# Fitting a nanobody to the β-sheet of TusA

An exposed β-sheet poses a difficult chemical problem. Its small nonpolar side chains lie among amides, hydroxyls and charges, so a binder must cover the former while replacing the water it strips from the latter. Here the sheet belongs to the sulfurtransferase TusA from the Terrabacteria group, and the binder is a nanobody.

Target sequence: MNTLDARGLSCPEPVVMLRKAMASQEPAYQIVVDNPTSRENVTRYAEHQGYQVACVEHGGEYTLSITK

Starting nanobody: QVKLEESGGGLVQAGRSLRLSCAASEHSSDIVVMGWFRQAPGKERESVAVIILENGSASYADSVKGRFTISRDNAKKTLYLQMNSLKPEDTAVYYCAANLKGSRRFASWGQGTQVTVSS

The two are predicted to dock like this:
């Protein structure tokens, strides 16, 4: 699975997208969001699931690299 | 403790290509994400590309998508950035950076390599 694209989505859809992808139980995921609220909510969710999150920003968009 | 060293920068004409390399010399097994960043004069440092080492998932800034490719070798000791169809706007100091297990940020950075693209 490549990078998940959650741009254009609002709460709760970016978190829902990640949760559905996490059914795969893979050790890593990557997701792009386009607002600070989605960044924070996805980060909190991923950390509650036992992952760590590294965030980079480019052009008002955020790429979250979610790893264990 | 992780040491990162970039190479491959230089002066190049627009439309041409360069490949940047970044060698990780110590404790590279703790690295979980790597990336290339750049900073043009008078601008903030921006992300160019990142890759998750576990599965090879990569993400790119829109300004370089389709032109730049981030990759790494199988030993995971060298990160590459293939830069095709270079434009003057790509002129910057390019940095390699790493995110380690237990950290929320890219805490390990190289010293940078200059890329200058002329018309």
């Amino acid at each position: 699975m490549n990078t998940l694209d959650a741009r254009g989505l609002s709460c709760p859809e970016p978190v829902v997208m990640l949760r559905k992808a996490m059914a795969s139980q893979e050790p890593a995921y990557q997701i792009v969001v386009d607002n600070p609220t989605s960044r924070e909510n996805v980060t909190r969710y991923a950390e509650h699931q036992g992952y760590q999150v590294a965030c980079v920003e480019h052009g008002g968009e955020y790429t979250l690299s979610i790893t264990k | 403790q992780v040491k990162l060293e970039e190479s491959g920068g230089g002066l190049v004409q627009a439309g041409r290509s360069l490949r940047l390399s970044c060698a990780a010399s110590e404790h590279s097994s703790d690295i979980v994400v790597m990336g290339w960043f750049r900073q043009a004069p008078g601008k903030e440092r921006e992300s160019v590309a990142v890759i998750i080492l576990e599965n090879g998932s990569a993400s790119y800034a829109d300004s370089v998508k389709g032109r730049f490719t981030i990759s790494r070798d199988n030993a995971k000791k060298t990160l590459y950035l293939q830069m095709n169809s270079l434009k003057p706007e790509d002129t910057a100091v390019y940095y390699c950076a790493a995110n380690l297990k237990g950290s929320r940020r890219f805490a390990s950075w190289g010293q940078g390599t200059q890329v200058t693209v002329s018309s």

The structures and binding outcomes that follow are all computational predictions, untested by experiment. Residues are numbered sequentially along each chain, without an antibody numbering scheme.

Initially, the nanobody's CDR2 loop lies near the target's Ala28 and Ser65, its framework covers the target's Val56, and CDR3 meets the target's Gln52 and Glu47. A script mutates the nanobody, and each variant is derived from and compared with the best design so far, called the incumbent.

## 1. Ser57→Val

Ser57, in CDR2, only grazes the target's Met1, Asn2 and Gln30. The predicted effect of Ser57→Val on binding is positive, and the variant becomes the incumbent. Valine packs against the target's Met1, Thr3 and Gln30, probably burying nonpolar surface that the small, polar serine leaves uncovered.

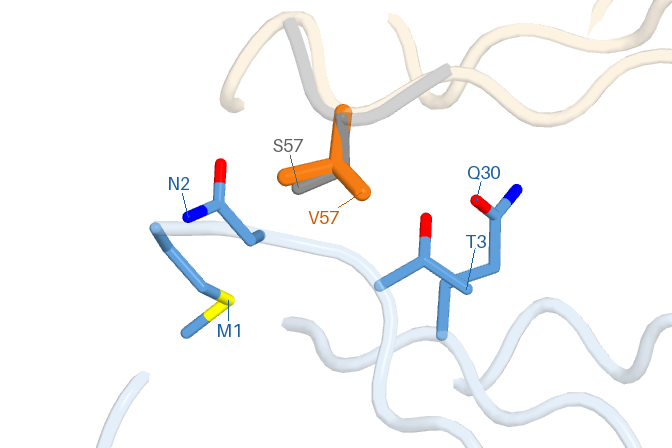
Ser57→Val beside the target's Met1, Asn2, Thr3 and Gln30, with the old side chain gray, the new one orange and target residues blue. Here and below, any dashes link polar atoms that lie close in one sampled model; the description keeps to bonds found in a majority of the models.

## 2. Ile52→Val/Ser103→Glu

Ile52 of CDR2 rests on the target's Ala28, Gln30 and Ser65, while Ser103 of CDR3 hydrogen-bonds through its backbone to the target's Gln52. As a result of these mutations, predicted affinity decreases sharply. No reliable complex emerges. Shortening a packed side chain and introducing a negative charge are both possible causes, and this variant cannot separate them.

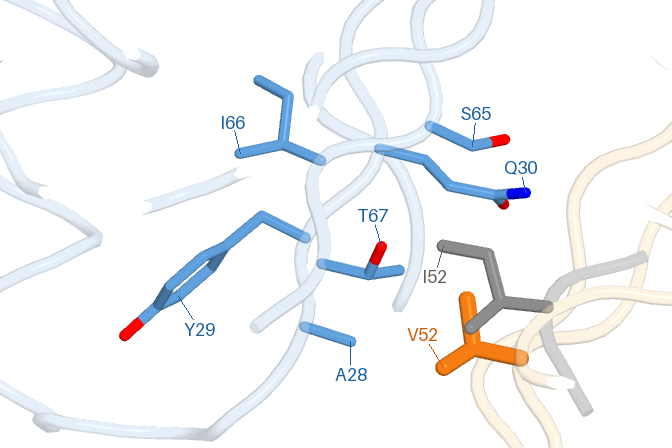
Ile52→Val with the target's Ala28, Gln30, Ser65 and Thr67.

## 3. Gly102→Gln

The backbone of Gly102, in CDR3, hydrogen-bonds to the target's Gln52. The Gly102→Gln variant is predicted to bind much worse, and its placement on the target is uncertain. Glycine permits backbone angles that strain other residues, so the loop may need it to present this bond.

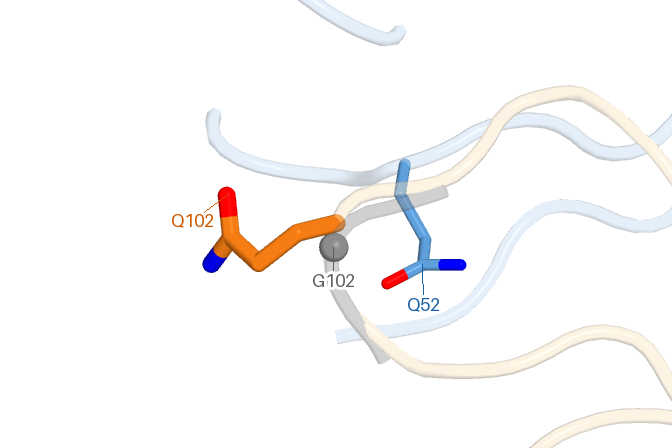
Gly102→Gln near the target's Gln52.

## 4. Val57→Gly/Asn99→His

Val57 covers the target's Met1, Thr3 and Gln30. Asn99, in CDR3, hydrogen-bonds to the target's Gln52 and contacts its Ala54. Computational assessment places the double variant far below the incumbent, with no dependable binding geometry. Glycine gives up valine's packing surface, and histidine may be too bulky to reproduce asparagine's bond; either could be responsible.

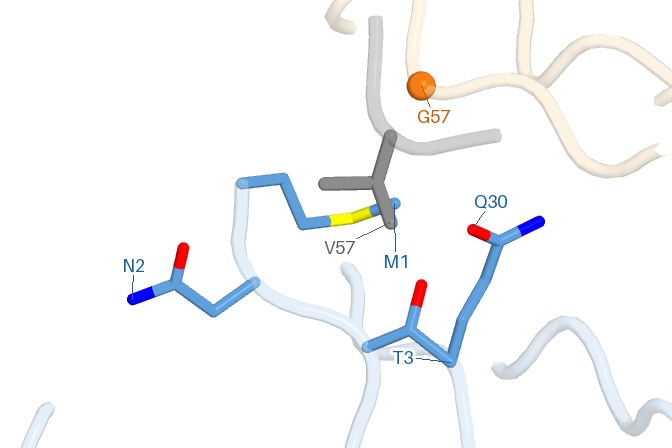
Val57→Gly with the target's Met1, Asn2, Thr3 and Gln30.

## 5. Ser103→Leu

Ser103 engages the target's Gln52 through the main chain. Once Ser103→Leu is in the sequence, affinity is expected to be essentially unchanged, so the incumbent keeps serine. Leucine preserves the backbone bond and adds no packing, which suggests that this side chain contributes little directly.

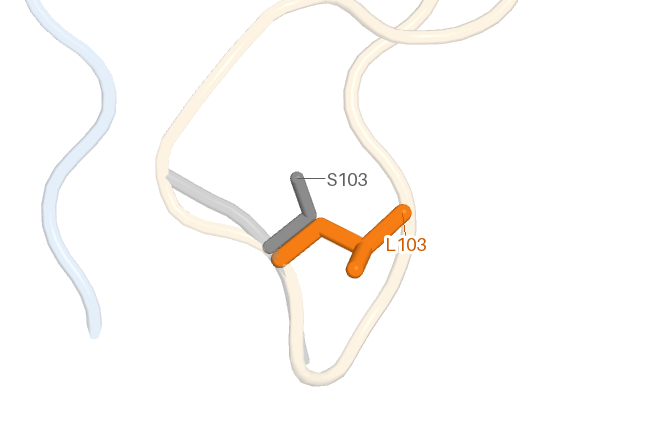
Ser103→Leu, with no target residue close enough to be drawn.

## 6. Leu100→Asn/Ser103→Asn

Both CDR3 residues make backbone hydrogen bonds to the target's Gln52. The computed effect of the pair on binding is negative. The asparagines merely brush Gln52, and both bonds are lost. Side chains can thus apparently disturb main-chain contacts, perhaps by reshaping the loop, although neither mutation is isolated here.

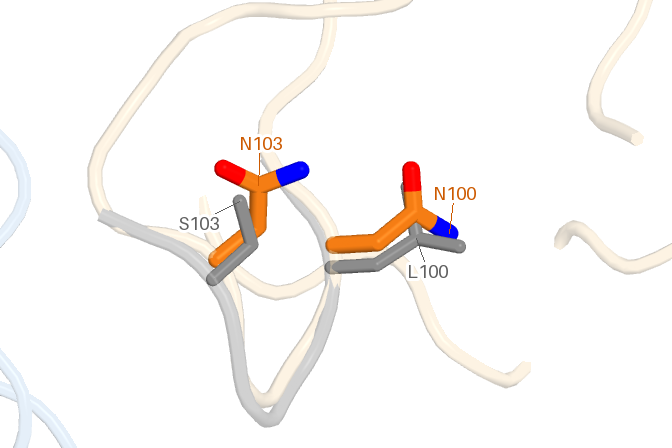
Leu100→Asn/Ser103→Asn, with no target residue near enough to appear.

## 7. Ile52→Met/Phe106→Ala

Ile52 sits against the target's Ala28, Gln30 and Ser65, and Phe106 of CDR3 against its Val56. With both mutations, predicted affinity falls steeply, and the complex cannot be modelled convincingly. Methionine replaces a branched side chain with a flexible one, while alanine removes an aromatic ring. Packing could suffer at either site.

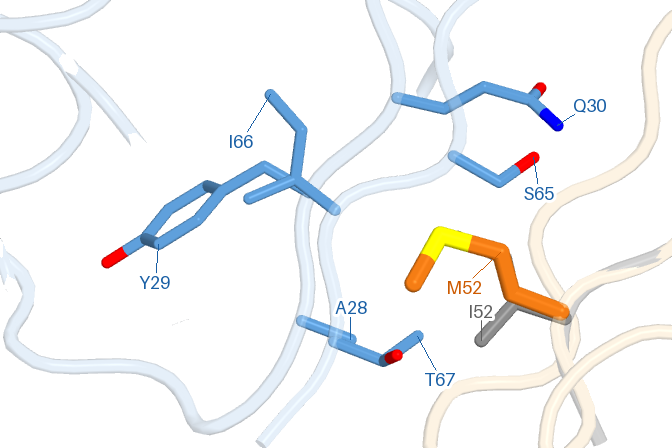
Ile52→Met laid onto the earlier design's pose, with the target's Ala28, Gln30, Ser65 and Thr67.

## 8. Val50→Ser

Val50, in CDR2, joins the framework's Phe37 and Ser47 in covering the target's Val56. The Val50→Ser variant is expected to bind far worse, and it finds no well-defined position on the target. A smaller side chain bearing a hydroxyl probably fits poorly in this nonpolar cluster.

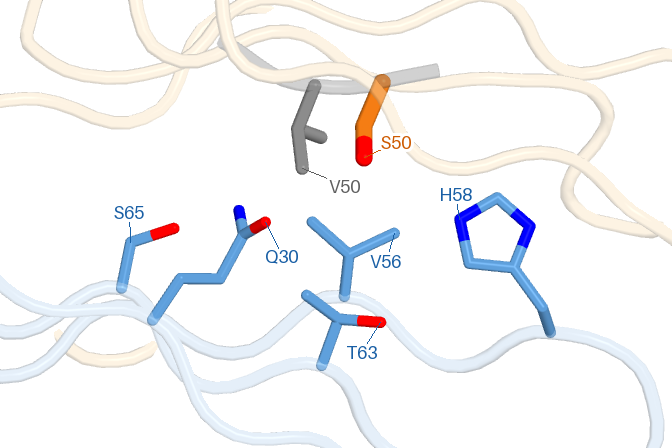
Val50→Ser with the target's Gln30, Val56, His58, Thr63 and Ser65.

## 9. Ser59→His

Ser59 of CDR2 both packs against and hydrogen-bonds to the target's Thr63. Modelling puts Ser59→His far below the incumbent and yields no trustworthy arrangement of the chains. An imidazole ring is probably too large for a place where a short hydroxyl side chain already reaches its partner.

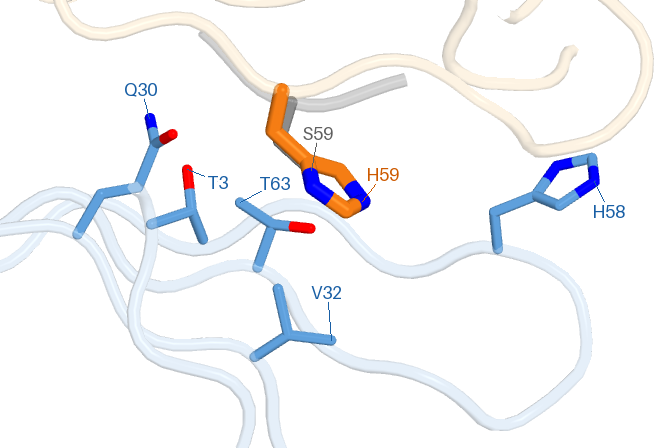
Ser59→His with the target's Thr3, Gln30, Val32, His58 and Thr63.

## 10. Arg104→Met

Arg104, in CDR3, forms a salt bridge with Glu47 on a target helix. Once Arg104→Met is present, predicted affinity is much lower, and no binding mode can be assigned with confidence. Methionine is long but uncharged, so the likely cause is loss of the ion pair.

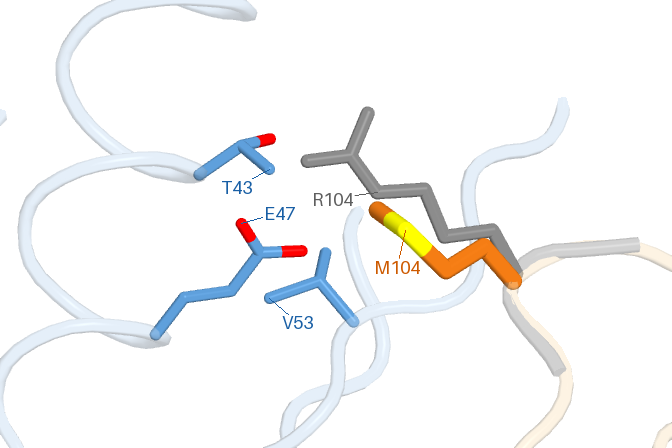
Arg104→Met laid onto the earlier design's pose, with the target's Thr43, Glu47 and Val53.

## 11. Val32→Leu/Glu54→Val

Val32 of CDR1 touches the target's Thr67, and Glu54 of CDR2 lies against its Pro27. The predicted effect on binding is positive, and both mutations enter the incumbent. Leu32 keeps Thr67 and also reaches the target's Gln52, while Val54 offers Pro27 a nonpolar partner in place of an acid. Either or both may explain the gain, which comes despite the loss of the hydrogen bond from the binder's Ser59 to the target's Thr63.

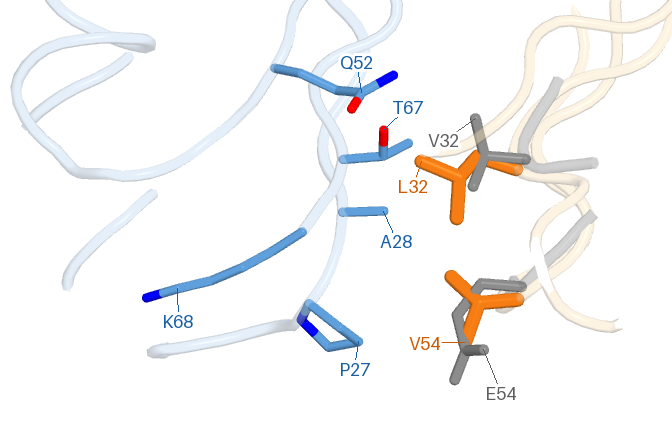
Val32→Leu/Glu54→Val with the target's Pro27, Ala28, Gln52, Thr67 and Lys68.

## 12. Val57→Leu

In this incumbent, Val57 contacts the target's Met1 and Gln30. As a result of Val57→Leu, computed affinity increases, and the mutation is carried forward. Leucine additionally reaches the target's Asn2 and Tyr29, and the binder's Ser59 again bonds to and packs on the target's Thr63. The longer side chain appears to fill the space beside the target's N-terminus more completely.

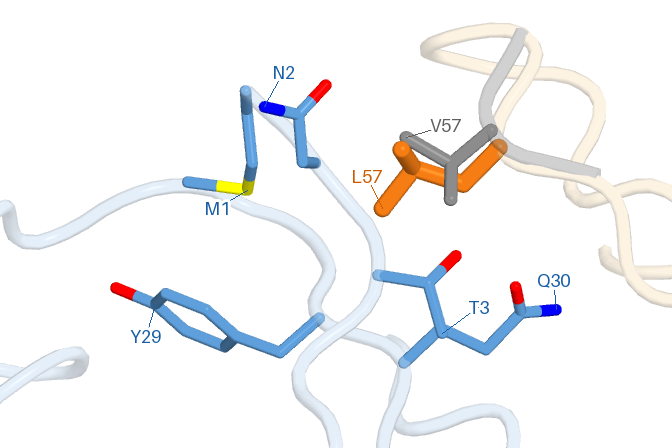
Val57→Leu with the target's Met1, Asn2, Thr3, Tyr29 and Gln30.

## 13. Ile52→Val/Phe106→Leu

Ile52 contacts the target's Ala28, Gln30 and Ser65, and Phe106 now spans its Ala54 and Val56. This variant is predicted to bind worse. Val52 trades Ser65 for the target's Thr67, and Leu106 retains only Val56. The binder's Arg104 gains a backbone bond to the target's Cys55, but its Asn55 and Ser59 lose their bonds to the target's Ala28 and Thr63. The smaller side chains, separately or together, may let the interface shift.

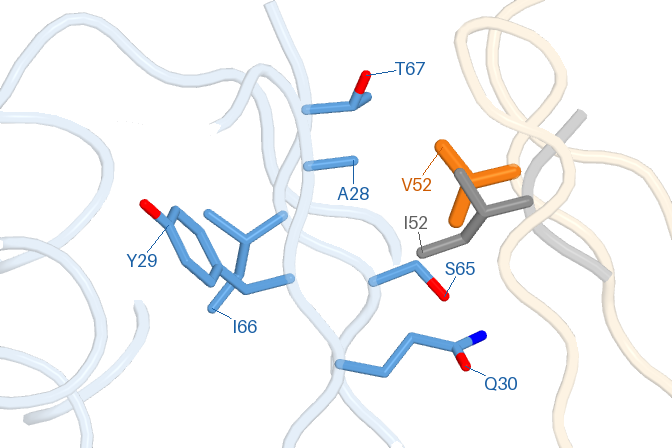
Ile52→Val among the target's Ala28, Gln30, Ser65 and Thr67.

## 14. Val50→Leu

Val50 packs against the target's Val56. The prediction for Val50→Leu places it far below the incumbent. Leucine only skims the target's Gln30, Val56, Thr63 and Ser65. The binder's Ser59 switches from Thr63 to Gln30, its Asn55 releases the target's Ala28, and its Arg104 gains the backbone bond to the target's Cys55. Taken with the serine result, this suggests that position 50 needs valine's size and shape as well as its hydrophobicity.

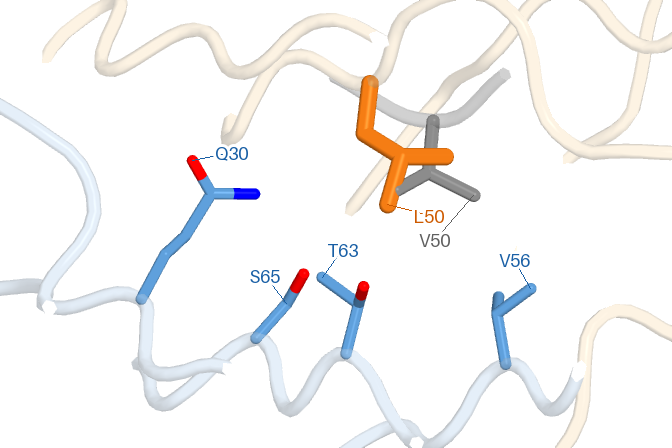
Val50→Leu with the target's Gln30, Val56, Thr63 and Ser65.

## 15. Leu57→Phe

Leu57 fits against the target's Met1, Asn2, Tyr29 and Gln30. Once Leu57→Phe is introduced, affinity is expected to be much lower. Phenylalanine keeps only Gln30, and the binder's Asn55 and Ser59 lose their bonds to the target's Ala28 and Thr63. The rigid ring probably exceeds the available space and displaces CDR2.

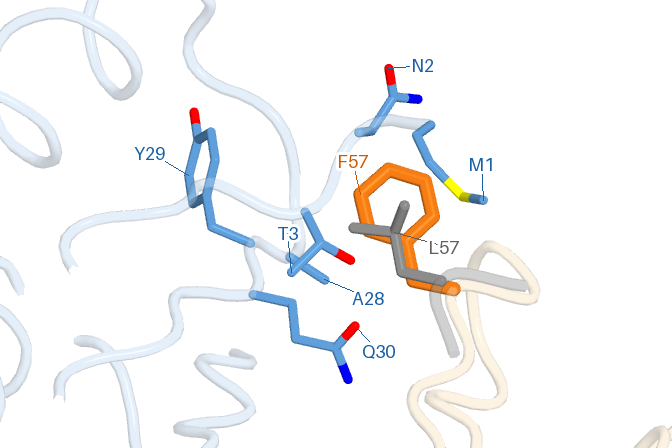
Leu57→Phe with the target's Met1, Asn2, Tyr29 and Gln30.

## 16. Leu57→Lys/Asn99→Val

Leu57 packs beside the target's N-terminus, while Asn99 bonds to its Gln52 and touches its Ala54. The computed effect of the two mutations on binding is strongly negative. Lys57 retains only the target's Met1 and Gln30, and Val99 keeps Ala54 but loses the hydrogen bond. The binder's Ser59 and Phe106 also part from the target's Thr63 and Ala54, respectively. The added charge, the missing amide or both could be responsible.

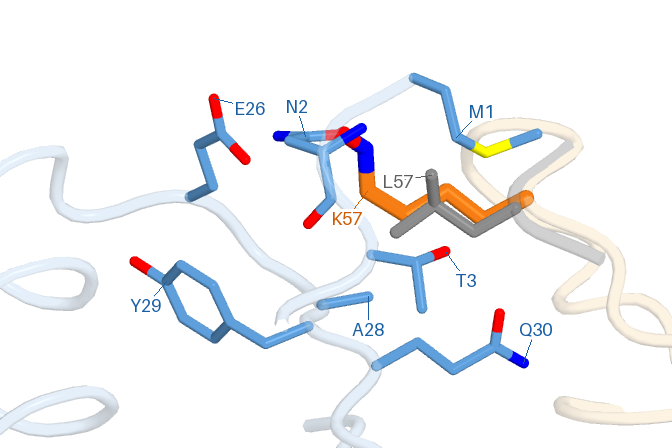
Leu57→Lys with the target's Met1, Glu26, Tyr29 and Gln30.

## 17. Asn55→Ser/Leu57→Phe

Asn55 of CDR2 hydrogen-bonds to the backbone of the target's Ala28, and Leu57 covers its Met1, Asn2, Tyr29 and Gln30. With this pair, predicted affinity decreases greatly. Ser55, perhaps too short, makes no lasting contact. Phe57 packs on the target's Met1, Thr3 and Gln30, and the binder's Ser59 leaves the target's Thr63. Because phenylalanine alone brings a large predicted loss, the cost of serine remains unknown.

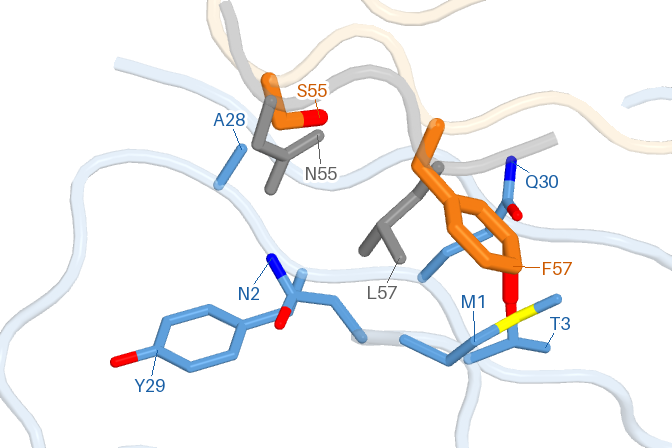
Asn55→Ser/Leu57→Phe with the target's Met1, Thr3, Ala28 and Gln30.

## What the predictions favor

The best design is variant 12, which differs from the start by Val32→Leu/Glu54→Val/Ser57→Leu. Its interface is modelled with confidence, and its predicted binding is far better than the original nanobody's.

Final nanobody: QVKLEESGGGLVQAGRSLRLSCAASEHSSDILVMGWFRQAPGKERESVAVIILVNGLASYADSVKGRFTISRDNAKKTLYLQMNSLKPEDTAVYYCAANLKGSRRFASWGQGTQVTVSS

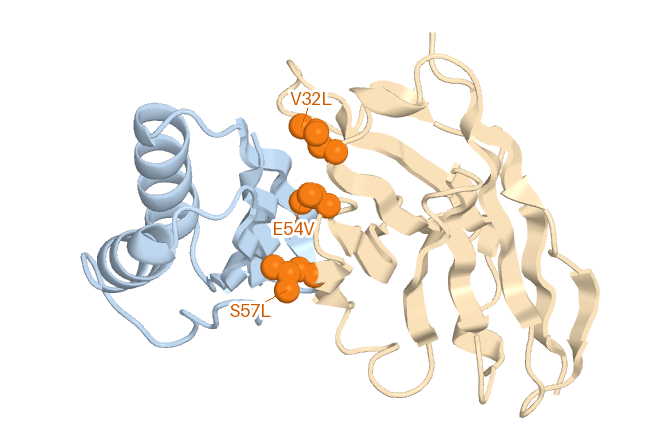
The final complex, with the target pale blue, the binder pale orange and side chains that differ from the start shown as orange spheres.

The predictions favor nonpolar side chains of closely matched size. Beside the target's Met1 and Gln30, binder position 57 does best with leucine, ahead of valine and serine. Over the target's Val56, position 50 prefers valine to both serine and leucine. Leu32 and Val54, facing the target's Thr67 and Pro27, are favored as a pair. The binder's Ile52 and Phe106 seem worth retaining, although neither is tested alone.

The polar contacts call for a small hydroxyl side chain at binder position 59 for the target's Thr63, and arginine's positive charge at 104 for its Glu47. The target's Gln52 is held by Asn99 and the CDR3 backbone, where glycine is preferred at 102 and position 103 tolerates leucine. The evidence for Asn99, and for Asn55 opposite the target's Ala28, rests only on contacts and double mutations.

The changes to avoid are a ring at binder position 57 or 59, a larger or more polar residue at 50, a bulky replacement for Gly102, and loss of the charge at 104. In these models, added nonpolar surface helps where there is room for it without displacing the surrounding contacts.